# Side-chain replacements in a minibinder against a bacterial ribosomal-protein-serine N-acetyltransferase

The starting design is a 67-residue, three-helix minibinder that lays its first two helices against a helical surface of a bacterial ribosomal-protein-serine N-acetyltransferase. All structures and binding changes described here are computational predictions, not experimental observations.

Target sequence: MNTDFRNYKIIEFDTKQCGPLYDLIDSNRERLETYFAGTVKNTKTLEDTISYCKQIDMRVKNKSYYIYTITNKENNSLIGLIDVKNIDWNVPKAEIGYFIDFNHQGKGIITNAVAILIEYLLKEYNFKKLLCRINSENIGSIKVALNNGFKLEGTIRNDYRTTSNEIVDLNYYGRIF

Starting binder sequence: MNVNVLSEMIADLEDMLSKSTSPARRAEIIRIIARFRAQKANVIATGNDDANPEDLLKALFEGKTFR

Backbone model:
């Protein structure tokens, strides 16, 4: 995958991007702590992140996880990511998650990137359903899902443990293809 | 972590070092390379080169070492 839009491109993650990935996470850590507990826990240092990237590489090879990065074409900086997880190949269906750097919020970048990636995922993997699980307070992520044609299907109680060790409900947004 | 996984991680760090200009980041990368090279040498010396990569990663996160 290597697709351009505006001043950005979406590419498949490569372990050579592990330094830039650490920098993206570390500069956005407080925002990620609220909704991306596993990512934050596994990337506390550059060394931790190198090991995490190798784990990602193994999961991609096993077809249990995919990850795509959003980069600025002018300086090749990593500004966001979209991952594909909890894959059920029998349907097929998957969950997607997404994140964009705080300096790039509110510009339609992640919404457009998600739309482009969905088209690629349908062609490459023939998914019949994609879903997002989103905290009701995460208005930005909800808008991205709604603008990409996802519909609220329900609320799953006690579905996520936050980094502050609270157990919270998640809203399930689905799109059928 | 087997020798091949460690070699790949070292190669990625060497590539990162070649592109890094920050003295602090370069020093950090050099320290990580040294630790992984020592770990690789230990795996070779002990003959533990068939360890499951996933188990090696778990041990690293939990502070365990392979002998």
């Amino acid at each position: 995958m290597n697709t351009d839009f505006r001043n950005y491109k979406i590419i498949e993650f490569d372990t050579k991007q592990c330094g830039p990935l650490y920098d993206l996470i570390d500069s956005n850590r407080e925002r990620l702590e609220t909704y991306f507990a596993g990512t934050v826990k596994n990337t506390k240092t550059l060394e931790d992140t190198i090991s995490y990237c190798k784990q990602i590489d193994m999961r991609v090879k096993n077809k249990s996880y995919y990850i795509y990065t959003i980069t600025n074409k002018e300086n090749n900086s990593l500004i966001g990511l979209i991952d594909v997880k909890n894959i059920d190949w029998n349907v097929p269906k998957a969950e997607i998650g997404y994140f964009i750097d705080f300096n790039h919020q509110g510009k339609g970048i992640i919404t457009n990137a998600v739309a482009i990636l969905i088209e690629y995922l349908l062609k490459e993997y023939n998914f019949k359903k994609l879903l997002c699980r989103i905290n009701s307070e995460n208005i930005g992520s909800i808008k991205v899902a709604l603008n990409n044609g996802f519909k609220l299907e329900g609320t799953i109680r006690n579905d996520y443990r936050t980094t502050s060790n609270e157990i919270v409900d998640l809203n399930y947004y689905g799109r059928i293809f | 972590m087997n020798v091949n996984v460690l070699s790949e991680m070292i190669a990625d760090l060497e590539d990162m070092l070649s592109k890094s200009t920050s003295p602090a980041r370069r020093a950090e990368i050099i320290r990580i390379i040294a630790r992984f090279r020592a770990q690789k040498a230990n795996v070779i010396a002990t003959g533990n080169d068939d360890a499951n990569p996933e188990d090696l990663l778990k041990a690293l996160f939990e502070g365990k070492t392979f002998r």

On binder helix 1, V5, M9, L13 and M16 form a nonpolar ridge that covers target K54, S51, I50, L46 and G19. Beside it, binder E8 makes a salt bridge with target K54, and binder D12 hydrogen-bonds to target T15. Helix 2 sets E28, I32 and F36 against the target's L46 and E47 patch, while binder R25 and R35 pair with target D23 and E47, respectively.

## E8Y+I32V

This variant replaces both the glutamate paired with target K54 and the isoleucine resting on target L46 and E47. Predicted binding is sharply reduced relative to the start, and no reliable pose emerges. Tyrosine cannot form the salt bridge and valine offers less packing surface, so either or both could be responsible. The starting design is retained.

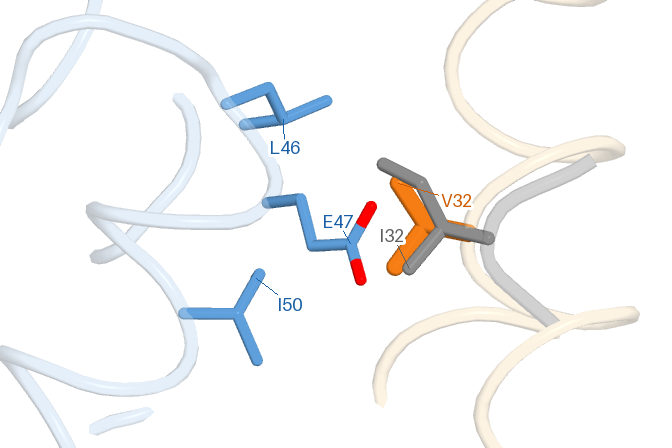
I32V overlaid on the earlier pose near target L46, E47 and I50, with the old side chain in gray, the new one in orange and target residues in blue. Each close-up shows one of several predicted models, with close polar atoms joined by dashes; the discussion ignores those that don't recur across predictions.

## V5I+L6F

In binder helix 1, V5 leans on target K54, whereas L6 has no consistent target contact. The pair of replacements is predicted to boost binding, making this the best design so far. I5 still meets K54, and F6 stays off the target. Further along the binder, E54, L57 and F61 now reach target M58, K54 and N42, respectively. The larger side chains may adjust how helix 3 sits, although neither replacement can be credited alone.

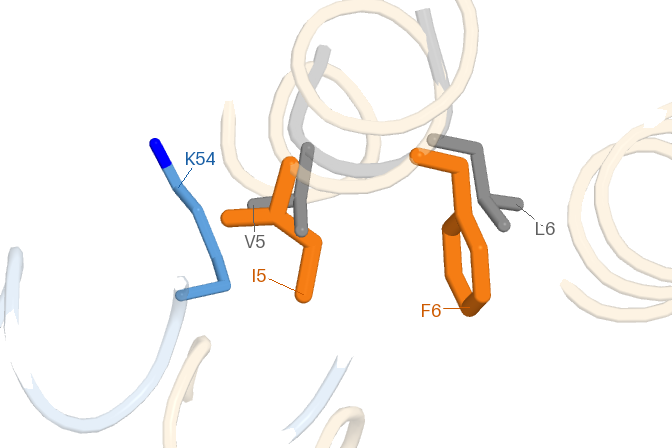
V5I+L6F, shown with target K54.

## I5E

Binder I5, which lies against target K54, becomes glutamate. The replacement is computed to be strongly unfavorable and is dropped. The binder can no longer be placed with confidence. Although an acid beside a lysine looks attractive, this position probably depends on nonpolar contact with the lysine's hydrocarbon stem.

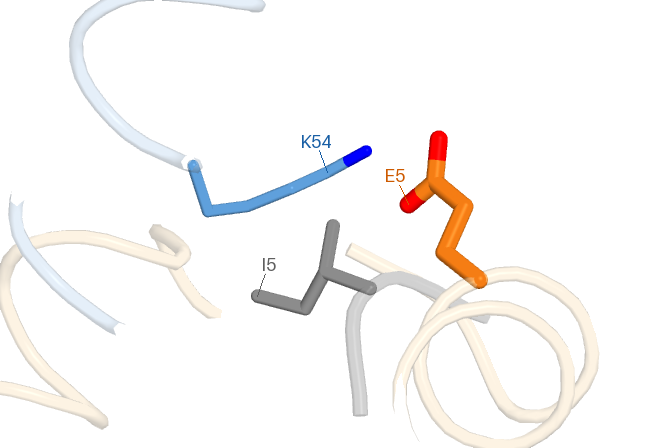
I5E superimposed on the earlier pose beside target K54.

## R25N

Asparagine replaces the helix 2 arginine that forms a salt bridge with target D23. This is expected to reduce affinity greatly, so R25 stays. The variant has no dependable bound arrangement, plausibly because asparagine lacks both the charge and the reach to engage D23.

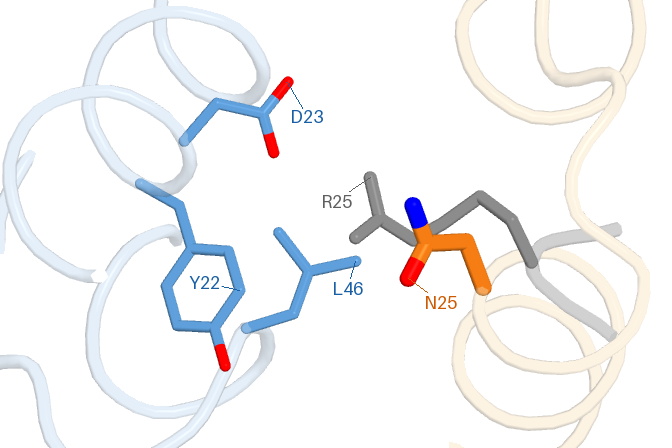
R25N with target Y22, D23 and L46.

## L13W

Binder L13 sits on target I50, within the helix 1 ridge. Tryptophan here is predicted to be very harmful, and leucine is kept. The pose becomes uncertain, which suggests that the bulky ring does not fit where the two proteins meet closely.

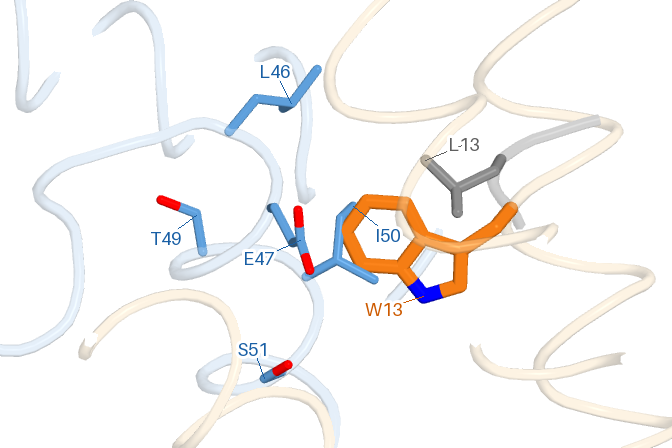
L13W overlaid on the earlier pose among target L46, E47, T49, I50 and S51.

## F61W

In the best design so far, F61 on helix 3 touches target N42 and D48. With tryptophan in its place, predicted binding is essentially unchanged, and the replacement is not adopted. W61 keeps the N42 contact and trades D48 for target Q55, apparently an even exchange.

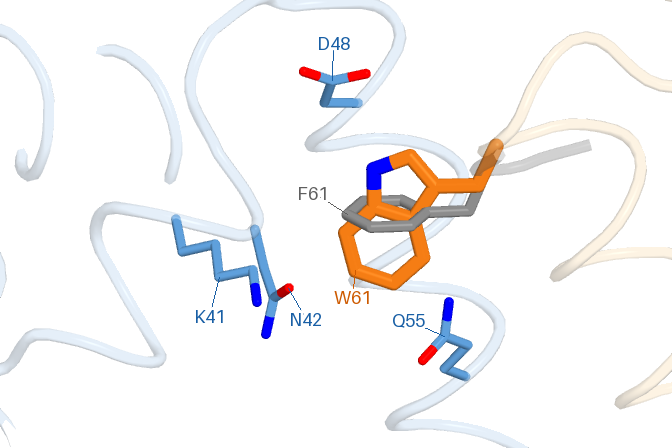
F61W with target K41, N42, D48 and Q55.

## F61M

The same phenylalanine, against target N42 and D48, is changed to methionine. This is computed to be favorable and is carried forward alongside V5I+L6F. M61 contacts target N42, S51 and Y52. A flexible chain may settle into this surface more readily than either rigid aromatic side chain.

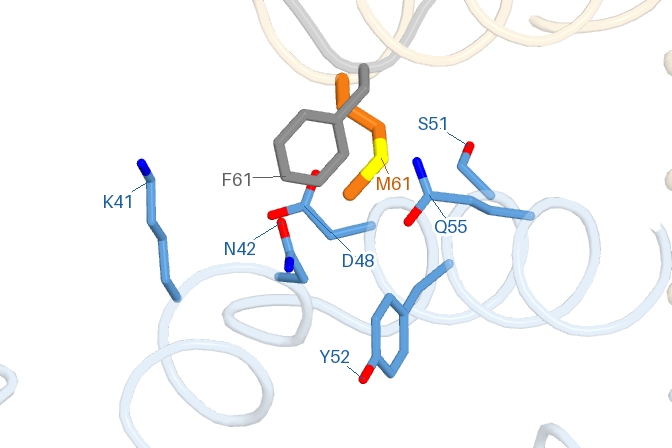
F61M with nearby target residues, including N42, D48, S51 and Y52.

## S20T

Binder S20 lies in a loop and makes no lasting contact with the target. Threonine is predicted to be harmless but offers no advantage, so serine remains. T20 also stays clear of the target, probably leaving its extra methyl group with nothing to engage.

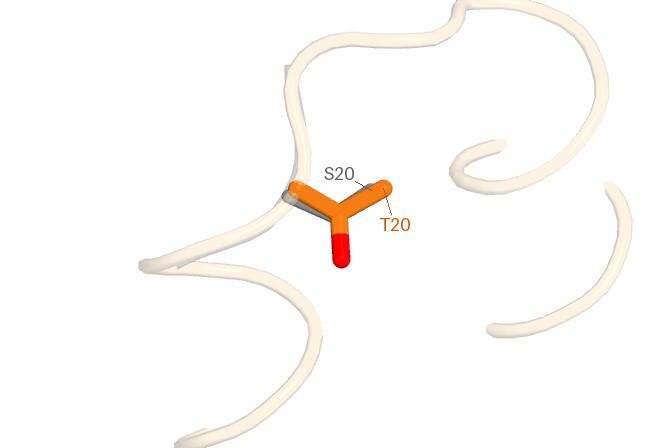
S20T, with no target residue near enough to draw.

## R35K

R35 on binder helix 2 lies along target E47 and forms a salt bridge with it. Lysine leaves predicted binding about the same and is not taken up. K35 preserves both interactions, suggesting that a long, positively charged side chain of either kind suffices.

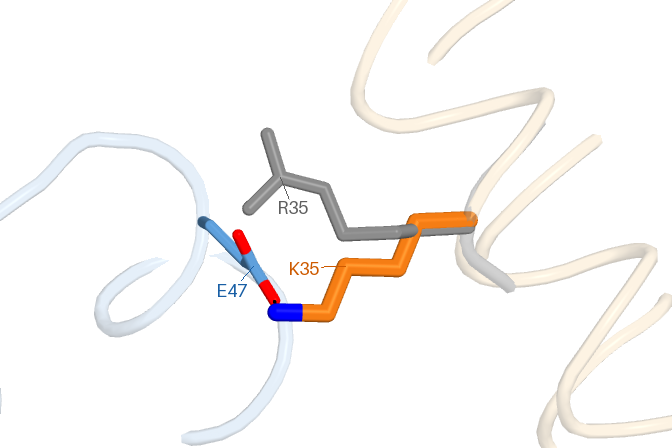
R35K beside target E47.

## N52D

Aspartate replaces binder N52, a loop residue just before helix 3 with no stable target contact. Predicted binding is improved, and the variant becomes the best design so far. D52 does not engage the target either. Meanwhile, binder E54 loses its contact with target M58, and binder M61 loses those with target N42 and Y52. The contacts do not explain the gain, though an effect on the start of helix 3 is possible.

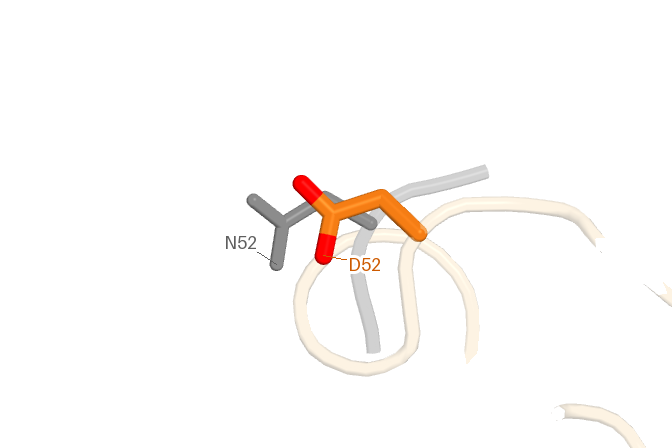
N52D, with no target residue within drawing range.

## S20T in the N52D background

Threonine again replaces binder S20, which still has no regular partner on the target. Predicted binding is effectively unchanged, and serine is kept. As before, T20 adds no contact, so the loop seems indifferent to this small difference.

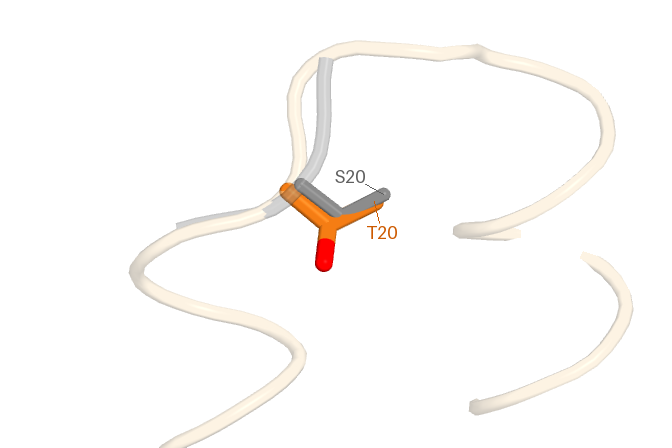
S20T, with no target residue close enough to appear.

## S7D

Binder S7 belongs to helix 1 but does not consistently touch the target. Aspartate is computed to be neutral for binding and is not carried forward. D7 likewise finds no partner, which may be why an acid is tolerated here but not at nearby position 5.

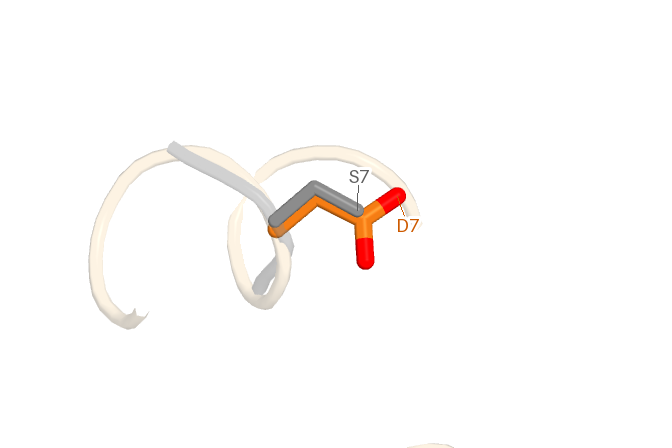
S7D, with the target too distant to draw.

## D12E+D15E

Two aspartates on binder helix 1 are each lengthened by one carbon. D12 nestles against target T15 and hydrogen-bonds to it, while D15 only grazes target K16. The combination is predicted to diminish binding severely, and both aspartates stay.

E12 keeps the hydrogen bond but loses the close packing on T15. The other changes look beneficial: binder E15 rests on K16 and forms a salt bridge with it, binder M61 regains target N42, and binder E8 is no longer near the like-charged target D57. A poorer fit at T15 might outweigh these, but the contacts do not clearly account for so large a loss, and the two replacements are not tested separately.

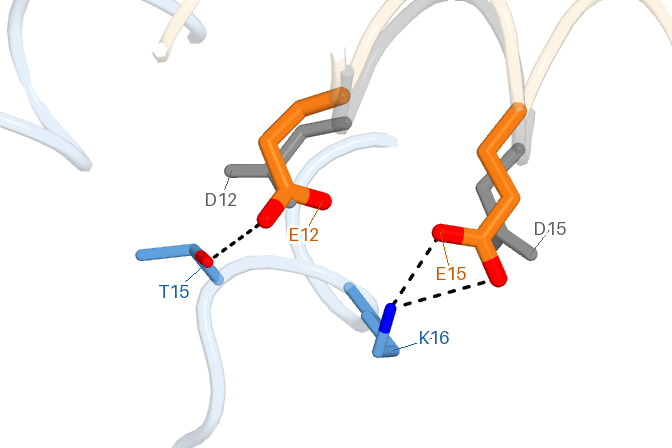
D12E+D15E with target T15 and K16.

## I32M

Methionine replaces binder I32, which covers target L46 and E47. This is expected to reduce affinity, so isoleucine is retained. M32 touches the same two residues. Binder M61 now also reaches E47, while binder R35 stops packing against it. The branched, more rigid isoleucine may fit this patch better and help position its neighbors.

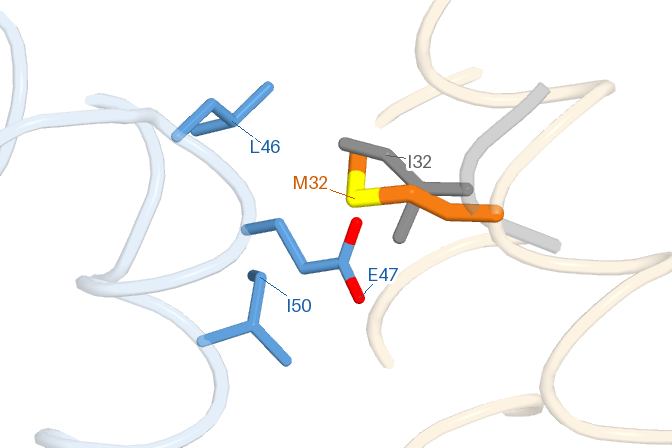
I32M with target L46, E47 and I50.

## D12F

Binder D12, the close hydrogen-bonding partner of target T15, becomes phenylalanine. The replacement is computed to be highly unfavorable and is discarded. No trustworthy pose is obtained. The ring cannot supply the hydrogen bond and is probably too large for a site that accommodates a short polar side chain.

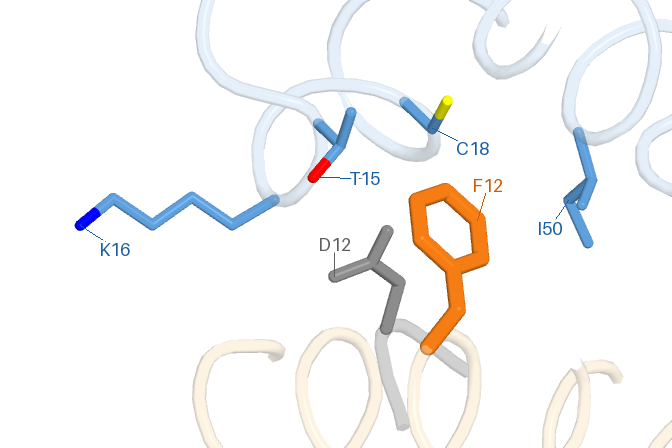
D12F with target T15, K16, C18 and I50.

## N42E

Binder N42, on helix 2, has no persistent contact with the target. Glutamate at this position is predicted to be harmful, and asparagine stays. E42 makes no steady contact either, so the interface offers no direct explanation.

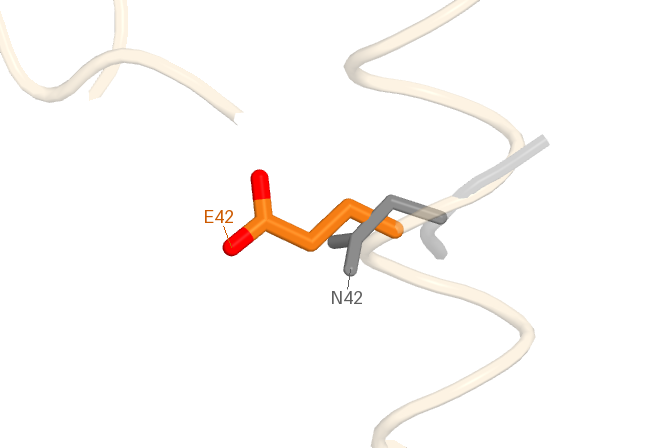
Binder N42E, with no target residue near enough to show.

## V5I+L6F+N52D+F61M

The best design overall carries these four replacements, and its predicted binding is greatly improved over the start.

Final binder sequence: MNVNIFSEMIADLEDMLSKSTSPARRAEIIRIIARFRAQKANVIATGNDDADPEDLLKALMEGKTFR

Its confidently modelled interface keeps the main contacts of helices 1 and 2 and adds helix 3. There, binder P53 meets target M58, binder L57 lies against target K54 and Q55, and binder M61 rests on target S51.

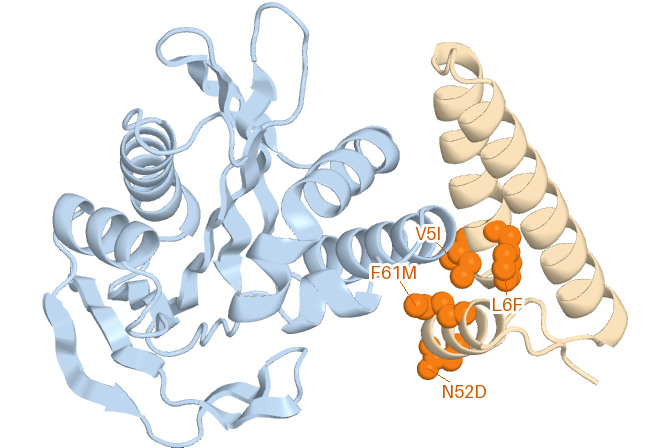
The whole final complex, with the target in pale blue, the binder in pale orange and side chains that differ from the start as orange spheres.

## What the target wants from a binder

The predictions favor nonpolar coverage of the target helix bearing L46, I50 and K54, supplied by binder I5, M9, L13, M16, I32 and F36 and extended by L57 and M61. Fit appears to matter more than bulk. Leucine is preferred to tryptophan at position 13, isoleucine to methionine at 32, and methionine to either aromatic residue tried at 61. Isoleucine at 5 is favored together with phenylalanine at 6.

Around this core, the favored design has a short aspartate at 12 for target T15, arginine at 25 for target D23, and a positive charge at 35 for target E47, where arginine and lysine serve about equally. It also keeps binder E8 paired with target K54, although that position is never varied alone.

The predictions argue against an acid at position 5, a large ring at 12 or 13, a short neutral residue at 25, and the combinations E8Y+I32V and D12E+D15E. Away from the interface, added negative charge has no uniform effect: it is predicted to be helpful at binder position 52, harmless at 7 and harmful at 42.